User: The target is the bacterial ethanolamine utilization protein EutN.

Target sequence: MQLAKVVGNVVSTSKDERLVGFKLLLIRKIDENENYIGELEIAVDTVGAGAGEVVIVVRSGGARHAAGREQAPLDAAIVGIVDTVEMEM

Starting nanobody sequence: EVQVVESGGGLVQPGGSLRLSCAASGFDSSTVEYAIAWYRQAPGNQHERVAMILSDGGVLYRDSVKGRFTISRDNAKNTGYLQMNSLKSEDTAVYYCATLVLFVDGGPRLINYWGQGTQVTVSS

Predicted complex (target, then binder):
């Protein structure tokens, strides 16, 4: 599990059947000061996260299990929402 | 059953230090990922998150405790720690440990397990 921030939505016209029904969000890994320390990534949203939210992300086999499909084509899934920086203050 | 037990609270003067411990048990930590968080509540107030540490070592602090508090974890013991330095009267609260356990069977669930709390009092 790692920290990331949702930076946007994925708009896709893909016909890949393995992606049908998934909510896809754009994320970036963050440090403790919410500075971006990673590249832009696509993650499956399992919790209804929105742009600007700090989230908890799992990767690899855990992400496929978290998405409920072992053969899901994505390496990352959002499994929790952390409060915004303003709420944490 | 997952159990979470805090310890290390007490009475301390302003500027003092305390170290809180959070022992988690009742799950197979070799097969289940989890995060550790500390919350606090003063009488009449809502719970507020103080610090969080994820399984990759990523941390997040409440701004009012940055530079004074340090969260850490010992994965061999399934135990989290909150080192609290330069304590202030406004830090007076019951401190609760939460263990956020990831279950993946039947879809992803992150479940919070709370301890009973430990009192921290900062007073002259």
């Amino acid at each position: 599990m790692q920290l990331a921030k949702v930076v946007g939505n994925v708009v896709s016209t893909s016909k890949d059947e393995r992606l049908v029904g998934f909510k896809l969000l754009l994320i970036r890994k963050i440090d403790e000061n919410e500075n971006y320390i990673g590249e832009l990534e696509i993650a499956v949203d399992t919790v209804g996260a929105g742009a600007g939210e700090v989230v908890i992300v799992v990767r690899s086999g855990g992400a496929r299990h978290a998405a409920g499909r072992e053969q899901a084509p994505l390496d990352a899934a959002i499994v929790g929402i952390v409060d915004t920086v303003e709420m944490e203050m | 059953e997952v159990q979470v037990v805090e310890s290390g609270g007490g009475l301390v003067q302003p500027g003092g230090s305390l170290r809180l411990s959070c022992a988690a048990s009742g799950f197979d930590s070799s097969t289940v990922e989890y995060a550790i968080a500390w919350y606090r509540q003063a009488p009449g107030n809502q719970h507020e998150r103080v610090a969080m540490i994820l399984s990759d070592g990523g941390v997040l602090y409440r701004d009012s405790v940055k530079g004074r508090f340090t969260i850490s974890r010992d994965n061999a013991k399934n135990t989290g720690y909150l080192q609290m330095n330069s304590l202030k009267s406004e830090d007076t609260a019951v401190y609760y440990c939460a263990t956020l356990v990831l279950f993946v069977d039947g879809g992803p669930r992150l479940i919070n397990y709370w301890g009973q709390g430990t009192q921290v009092t900062v007073s002259s």

Model: Every structure and binding effect here is a computed prediction, not a measurement.

User: With each chain numbered sequentially, the first step gives the binder tyrosine in place of Val59 and isoleucine in place of Leu102. What happens?

Model: Val59 rests against the target's Glu32, and Leu102 against its Val58 and Val79. The pair is predicted to weaken binding. No reliable pose emerges to show which substitution is responsible, and the starting design stays.

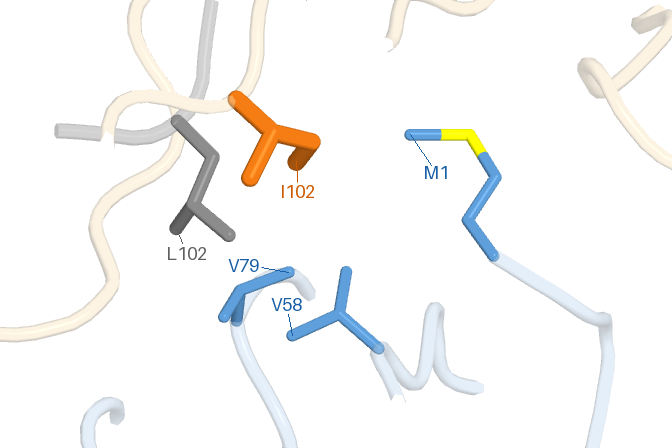
Isoleucine in place of Leu102, with the old side chain gray, the new one orange, and target Met1, Val58 and Val79 blue. Dashes in these pictures mark polar contacts in a single prediction; only those that persist from model to model count as bonds in the text.

User: What about arginine in place of Met52?

Model: Met52 lies against the target's Val82. Arginine is predicted to weaken binding greatly and is dropped. The variant cannot be placed with confidence, but a charged group probably suits this hydrophobic spot poorly.

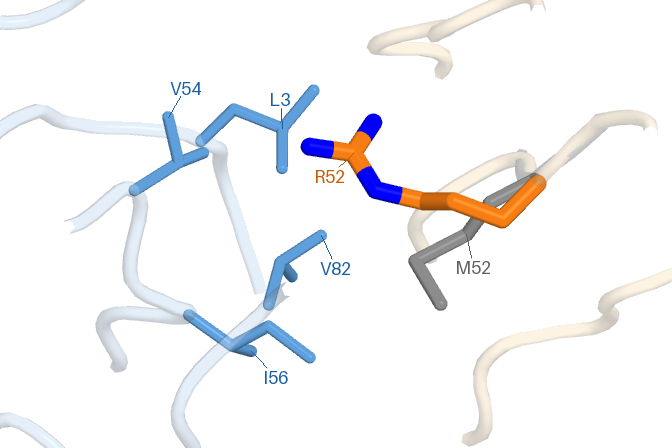
Arginine in place of Met52, overlaid on the earlier pose, with target Leu3, Ile56 and Val82.

User: And methionine in place of Gly107?

Model: Gly107, in the CDR3 loop, has no consistent target contact. Predicted binding is essentially unchanged, so glycine stays. Methionine only grazes the target's His65 and Ala66, apparently burying too little surface to matter, though binder Tyr39 gains contact with target Val85.

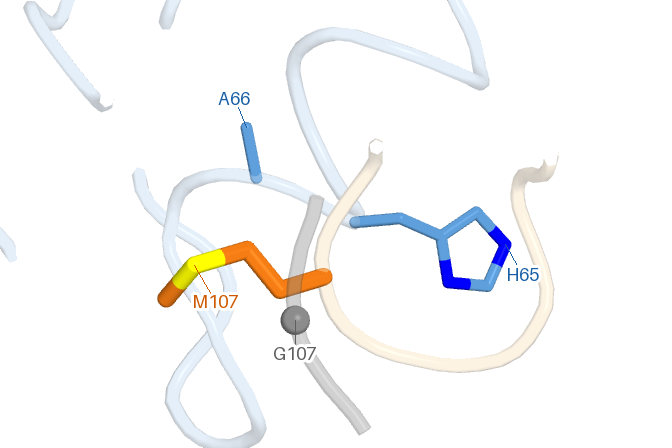
Methionine in place of Gly107, with target His65 and Ala66.

User: What does proline in place of Asn112 do?

Model: Asn112, also in CDR3, likewise lacks a steady contact. Proline is predicted to strengthen binding and is carried forward. It meets the target's Val85, as does binder Tyr39, which also hydrogen-bonds to the backbone of target Val82. Binder Met52 reaches target Ile56. The ring may help by adding nonpolar surface and restraining the loop.

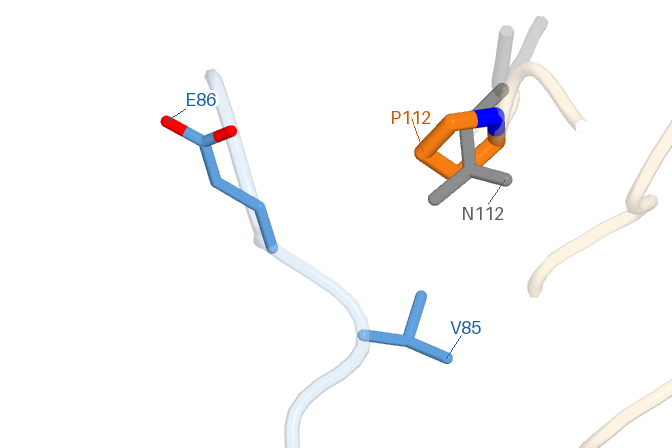
Proline in place of Asn112, with target Val85 and Glu86.

User: How about threonine in place of Leu54, with alanine in place of Pro112?

Model: Leu54, in CDR2, covers the target's Met1, Gln2 and Leu3, while Pro112 meets its Val85. Together these substitutions are predicted to weaken binding, so neither is kept. Threonine retains the same neighbors and binder Asp56 gains a salt bridge to target Lys29, but alanine hardly reaches Val85. Either added polarity at 54 or loss of the ring could be the cost.

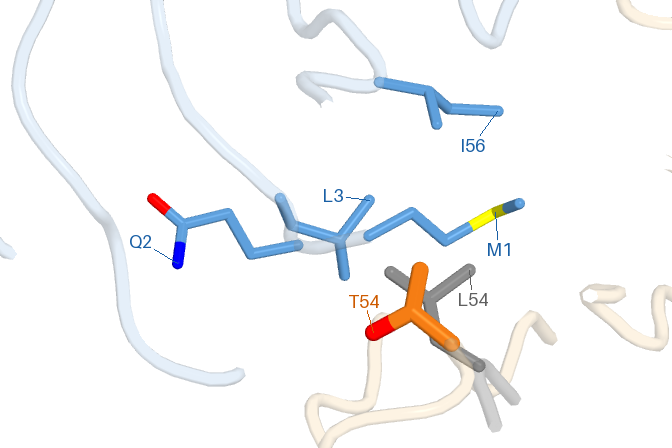
Threonine in place of Leu54, with target Met1, Gln2 and Leu3.

User: What follows from isoleucine in place of Tyr34 and phenylalanine in place of Leu110?

Model: Tyr34 brushes the target's Met1, and Leu110 sits among its Met1, Ile56 and Val79. This step is predicted to weaken binding sharply and is discarded. An aromatic ring might crowd the space at 110, but with two substitutions and no dependable pose, that is conjecture.

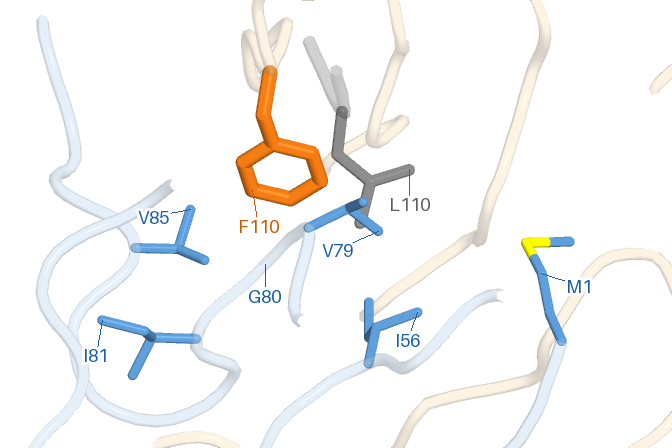
Phenylalanine in place of Leu110, with target Met1, Ile56 and Val79.

User: And threonine in place of Pro108?

Model: Pro108 contacts the target's Val58, Gly62 and Val79. The prediction is about level with the best design so far, which keeps proline. Threonine touches target Ala66 and Val79 and hydrogen-bonds to the Ala66 backbone. Gains and losses may cancel: binder Asp56 adds bonds to target Met1 and Lys29, while binder Tyr39 and Leu60 let go of target Val82.

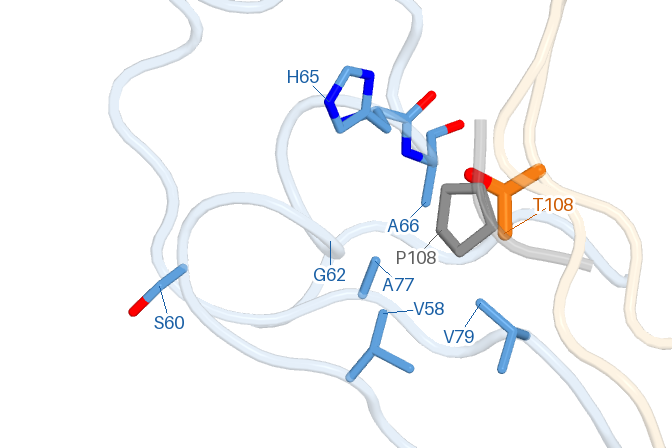
Threonine in place of Pro108, with target Val58, Gly62, Ala66 and Val79.

User: What about serine in place of Pro108?

Model: Replacing that same proline, beside the target's Val58, Gly62 and Val79, again leaves predicted binding much as it was. Serine also bonds to the backbone of target Ala66, with similar trades elsewhere. Proline stays, though the position seems to tolerate small polar residues.

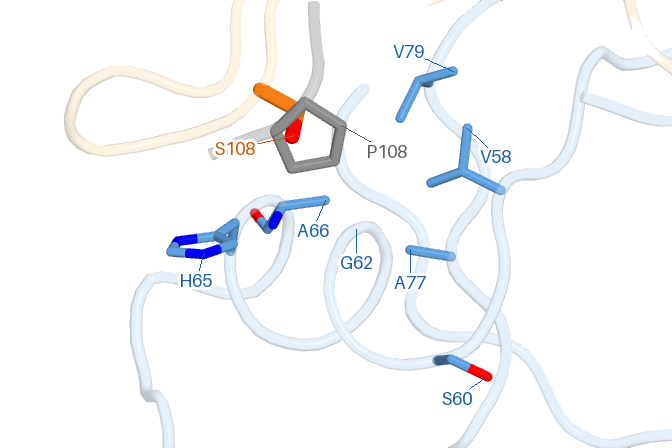
Serine in place of Pro108, with target Val58, Gly62, Ala66 and Val79.

User: How does arginine in place of Val59 fare?

Model: Val59 leans on the target's Glu32. No appreciable change in binding is predicted, and valine is retained. Arginine merely skims target Leu3 and Glu32, while binder Ala35 picks up target Met1. No salt bridge appears, a reminder that nearby opposite charges need not pair.

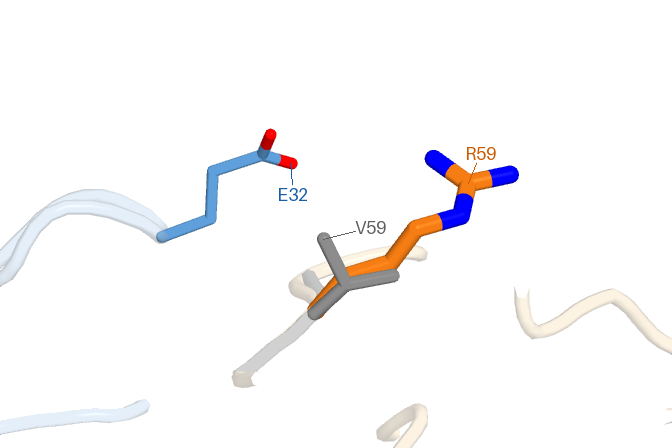
Arginine in place of Val59, with target Glu32.

User: What comes of valine in place of Glu33 and tyrosine in place of Leu110?

Model: Glu33, in CDR1, touches the target's Met1 and hydrogen-bonds to its backbone, while Leu110 contacts target Met1, Ile56 and Val79. The combination is predicted to weaken binding severely and is set aside. Its pose is uncertain. Valine's side chain cannot hydrogen-bond and tyrosine may be too bulky, so either could contribute.

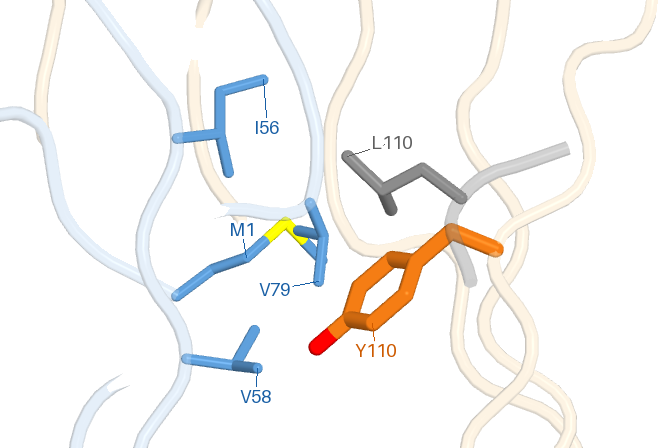
Tyrosine in place of Leu110, overlaid on the earlier pose, with target Met1, Ile56 and Val79.

User: And arginine in place of Tyr34?

Model: Tyr34 has only glancing contact with the target's Met1. Arginine is predicted to weaken binding, so tyrosine remains. The new side chain touches Met1 just as lightly, leaving the result unexplained by contacts. Tyrosine might support the shape of CDR1.

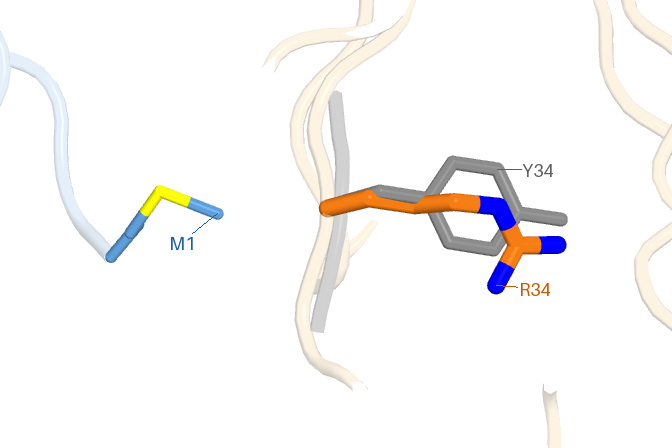
Arginine in place of Tyr34, with target Met1.

User: What does valine in place of Leu54 do?

Model: Leu54 lies across the target's Met1, Gln2 and Leu3. Valine is predicted to strengthen binding and joins the best design so far. It keeps those contacts, while binder Asp56 gains a backbone-to-backbone hydrogen bond with target Met1 and a salt bridge with Lys29. Binder Leu60 also reaches target Leu3. The shorter side chain may let CDR2 settle closer, outweighing losses elsewhere, including binder Pro112's contact with target Val85.

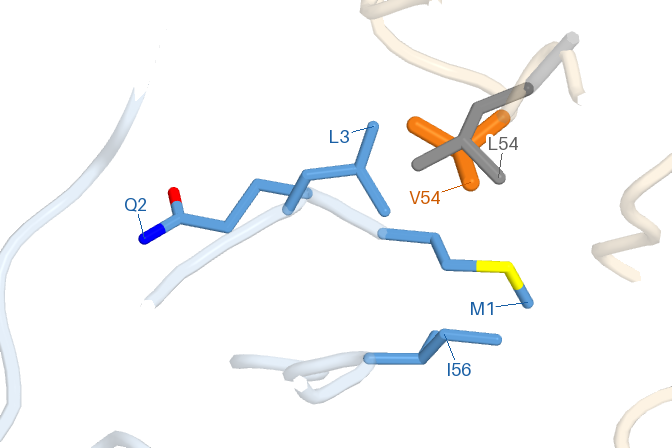
Valine in place of Leu54, with target Met1, Gln2 and Leu3.

User: How about aspartate in place of Glu33, with valine in place of Leu102?

Model: Glu33 bonds to the backbone of the target's Met1, and Leu102 touches its Val58 and Val79. This pair is predicted to strengthen binding, and both are carried forward. Aspartate preserves the hydrogen bond, while valine keeps only Val58. Binder Leu60 and Leu110 lose target Glu32 and Ile56, respectively. Shorter side chains may fit more comfortably, but the contacts do not explain the gain, and neither substitution can be credited alone.

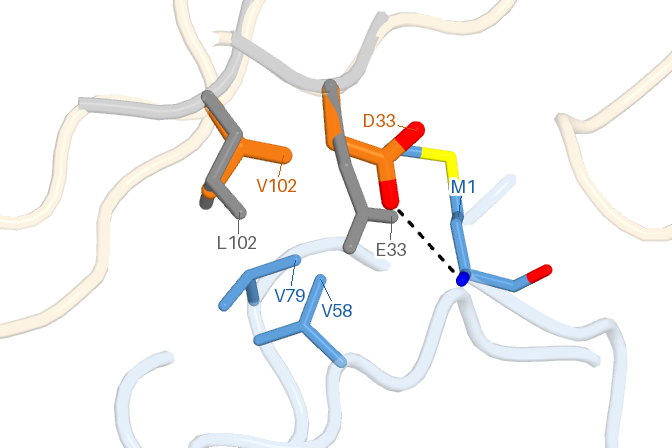
Valine in place of Leu102 and aspartate in place of Glu33, with target Met1, Val58 and Val79.

User: And tryptophan in place of Asp33?

Model: Asp33 touches the target's Met1 and bonds to its backbone. Tryptophan is predicted to weaken binding greatly, so aspartate stays. The ring lies against target Met1 and Val58, but the hydrogen bond is gone. Nonpolar bulk appears to be a poor substitute for that polar link.

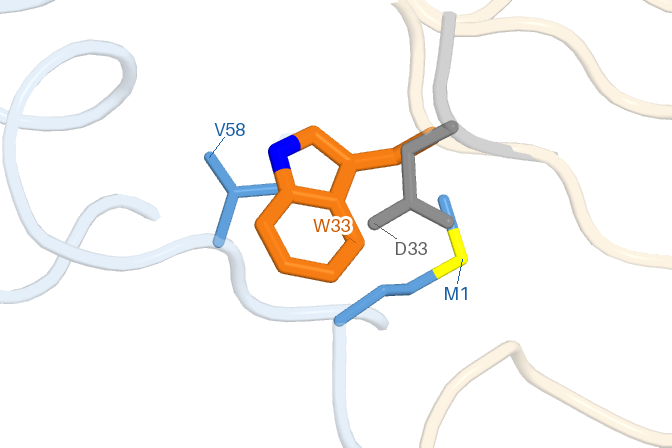
Tryptophan in place of Asp33, with target Met1 and Val58.

User: What about asparagine in place of Asp33 and threonine in place of Leu100?

Model: Asp33 holds the backbone of the target's Met1, and Leu100 rests on its Val85. Binding is predicted to weaken greatly, and neither is adopted. Asparagine touches Met1 without the hydrogen bond, threonine scarcely reaches Val85, and the binder's framework contacts shift along the target's C-terminal stretch. An acid at 33 may suit the positively charged amino terminus, though lost packing at 100 could matter too.

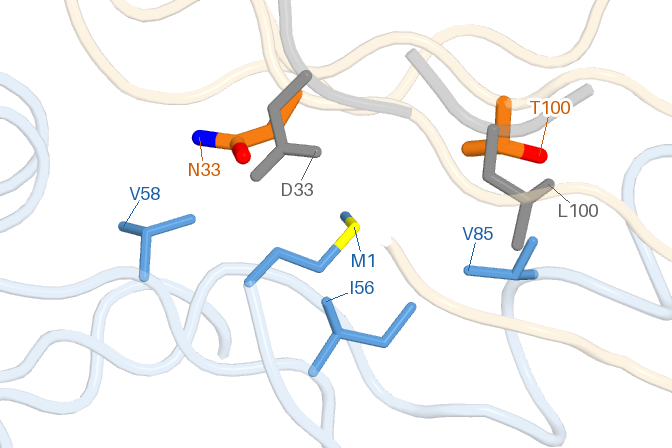
Asparagine in place of Asp33 and threonine in place of Leu100, with target Met1 and Val85.

User: What happens with alanine in place of Val54?

Model: Val54 contacts the target's Met1, Gln2 and Leu3. Alanine is predicted to weaken binding, so valine is kept. The neighbors remain the same, though binder Tyr39 loses target Val85. A lone methyl group probably underfills a space that valine fits better than either alanine or leucine.

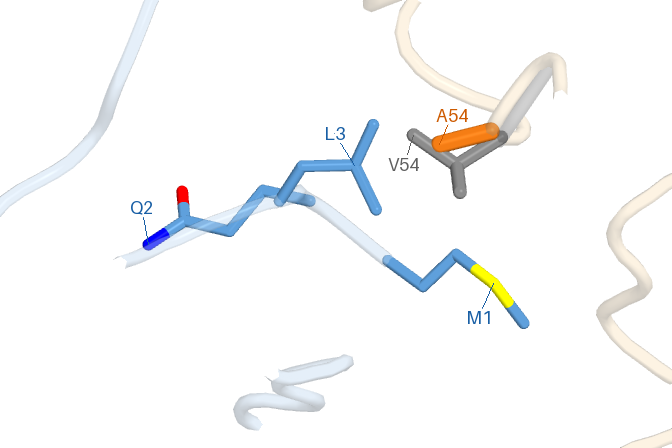
Alanine in place of Val54, with target Met1, Gln2 and Leu3.

User: And asparagine in place of Tyr34, with arginine in place of Ser55?

Model: Tyr34 grazes the target's Met1, and Ser55 hydrogen-bonds to that residue's backbone. The step is predicted to weaken binding and is not retained. Both new residues only brush Met1, and CDR3 contacts rearrange. Losing serine's bond is a plausible cause, but so is losing Tyr34, whose replacement alone is unfavorable in an earlier step.

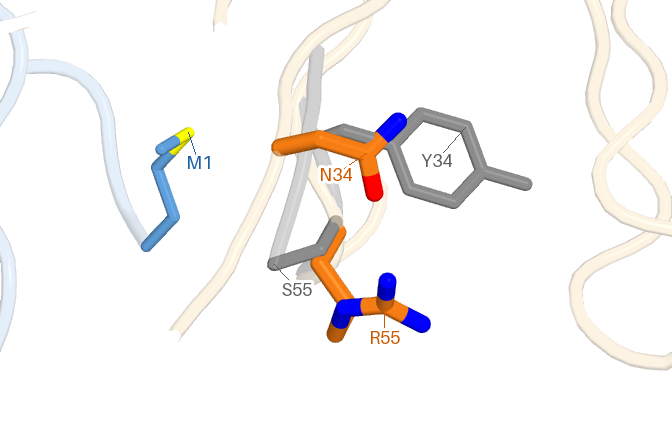
Arginine in place of Ser55 and asparagine in place of Tyr34, with target Met1.

User: Which design ranks best overall?

Model: It carries aspartate in place of Glu33, valine in place of Leu54, valine in place of Leu102 and proline in place of Asn112. Together they are predicted to strengthen binding greatly over the start, with moderate confidence in the modelled interface.

Its sequence is: EVQVVESGGGLVQPGGSLRLSCAASGFDSSTVDYAIAWYRQAPGNQHERVAMIVSDGGVLYRDSVKGRFTISRDNAKNTGYLQMNSLKSEDTAVYYCATLVVFVDGGPRLIPYWGQGTQVTVSS

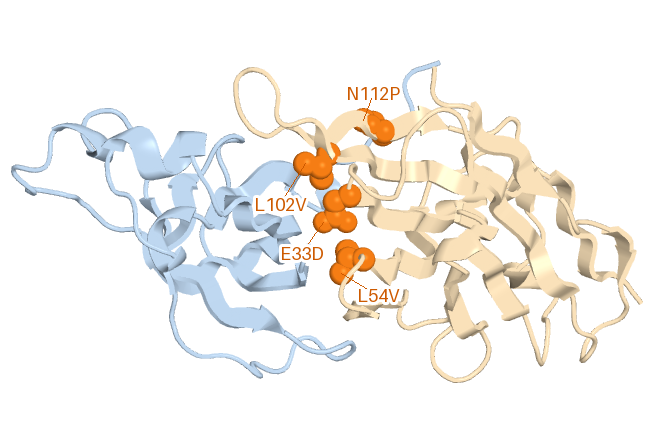
The whole final complex, with the target pale blue, the binder pale orange and the side chains that differ from the start as orange spheres.

User: What does this target want from a binder?

Model: The predictions favor a close polar grip on the target's amino terminus. Binder Asp33, Ser55 and Asp56 hydrogen-bond to the backbone of target Met1, and Asp56 also pairs with target Lys29. An acid is favored at binder position 33, and a medium-sized nonpolar side chain, valine, at 54.

Around that grip, they favor hydrophobic packing: binder Met52 on target Ile56 and Val82, binder Val102 on target Val58, binder Leu110 on target Val79, and binder Leu100 and Tyr39 on target Val85. The framework's Arg49 adds a salt bridge to target Asp83. Proline at binder 112 and tyrosine at 34 are preferred despite little direct contact in the final model, while 59, 107 and 108 tolerate the substitutions tried without benefit.

The predictions argue against arginine at binder 52 or 34, tryptophan at 33 and alanine at 54. Aromatic rings at 110, threonine at 54 or 100, and arginine at 55 also look risky, though that evidence comes only from paired substitutions.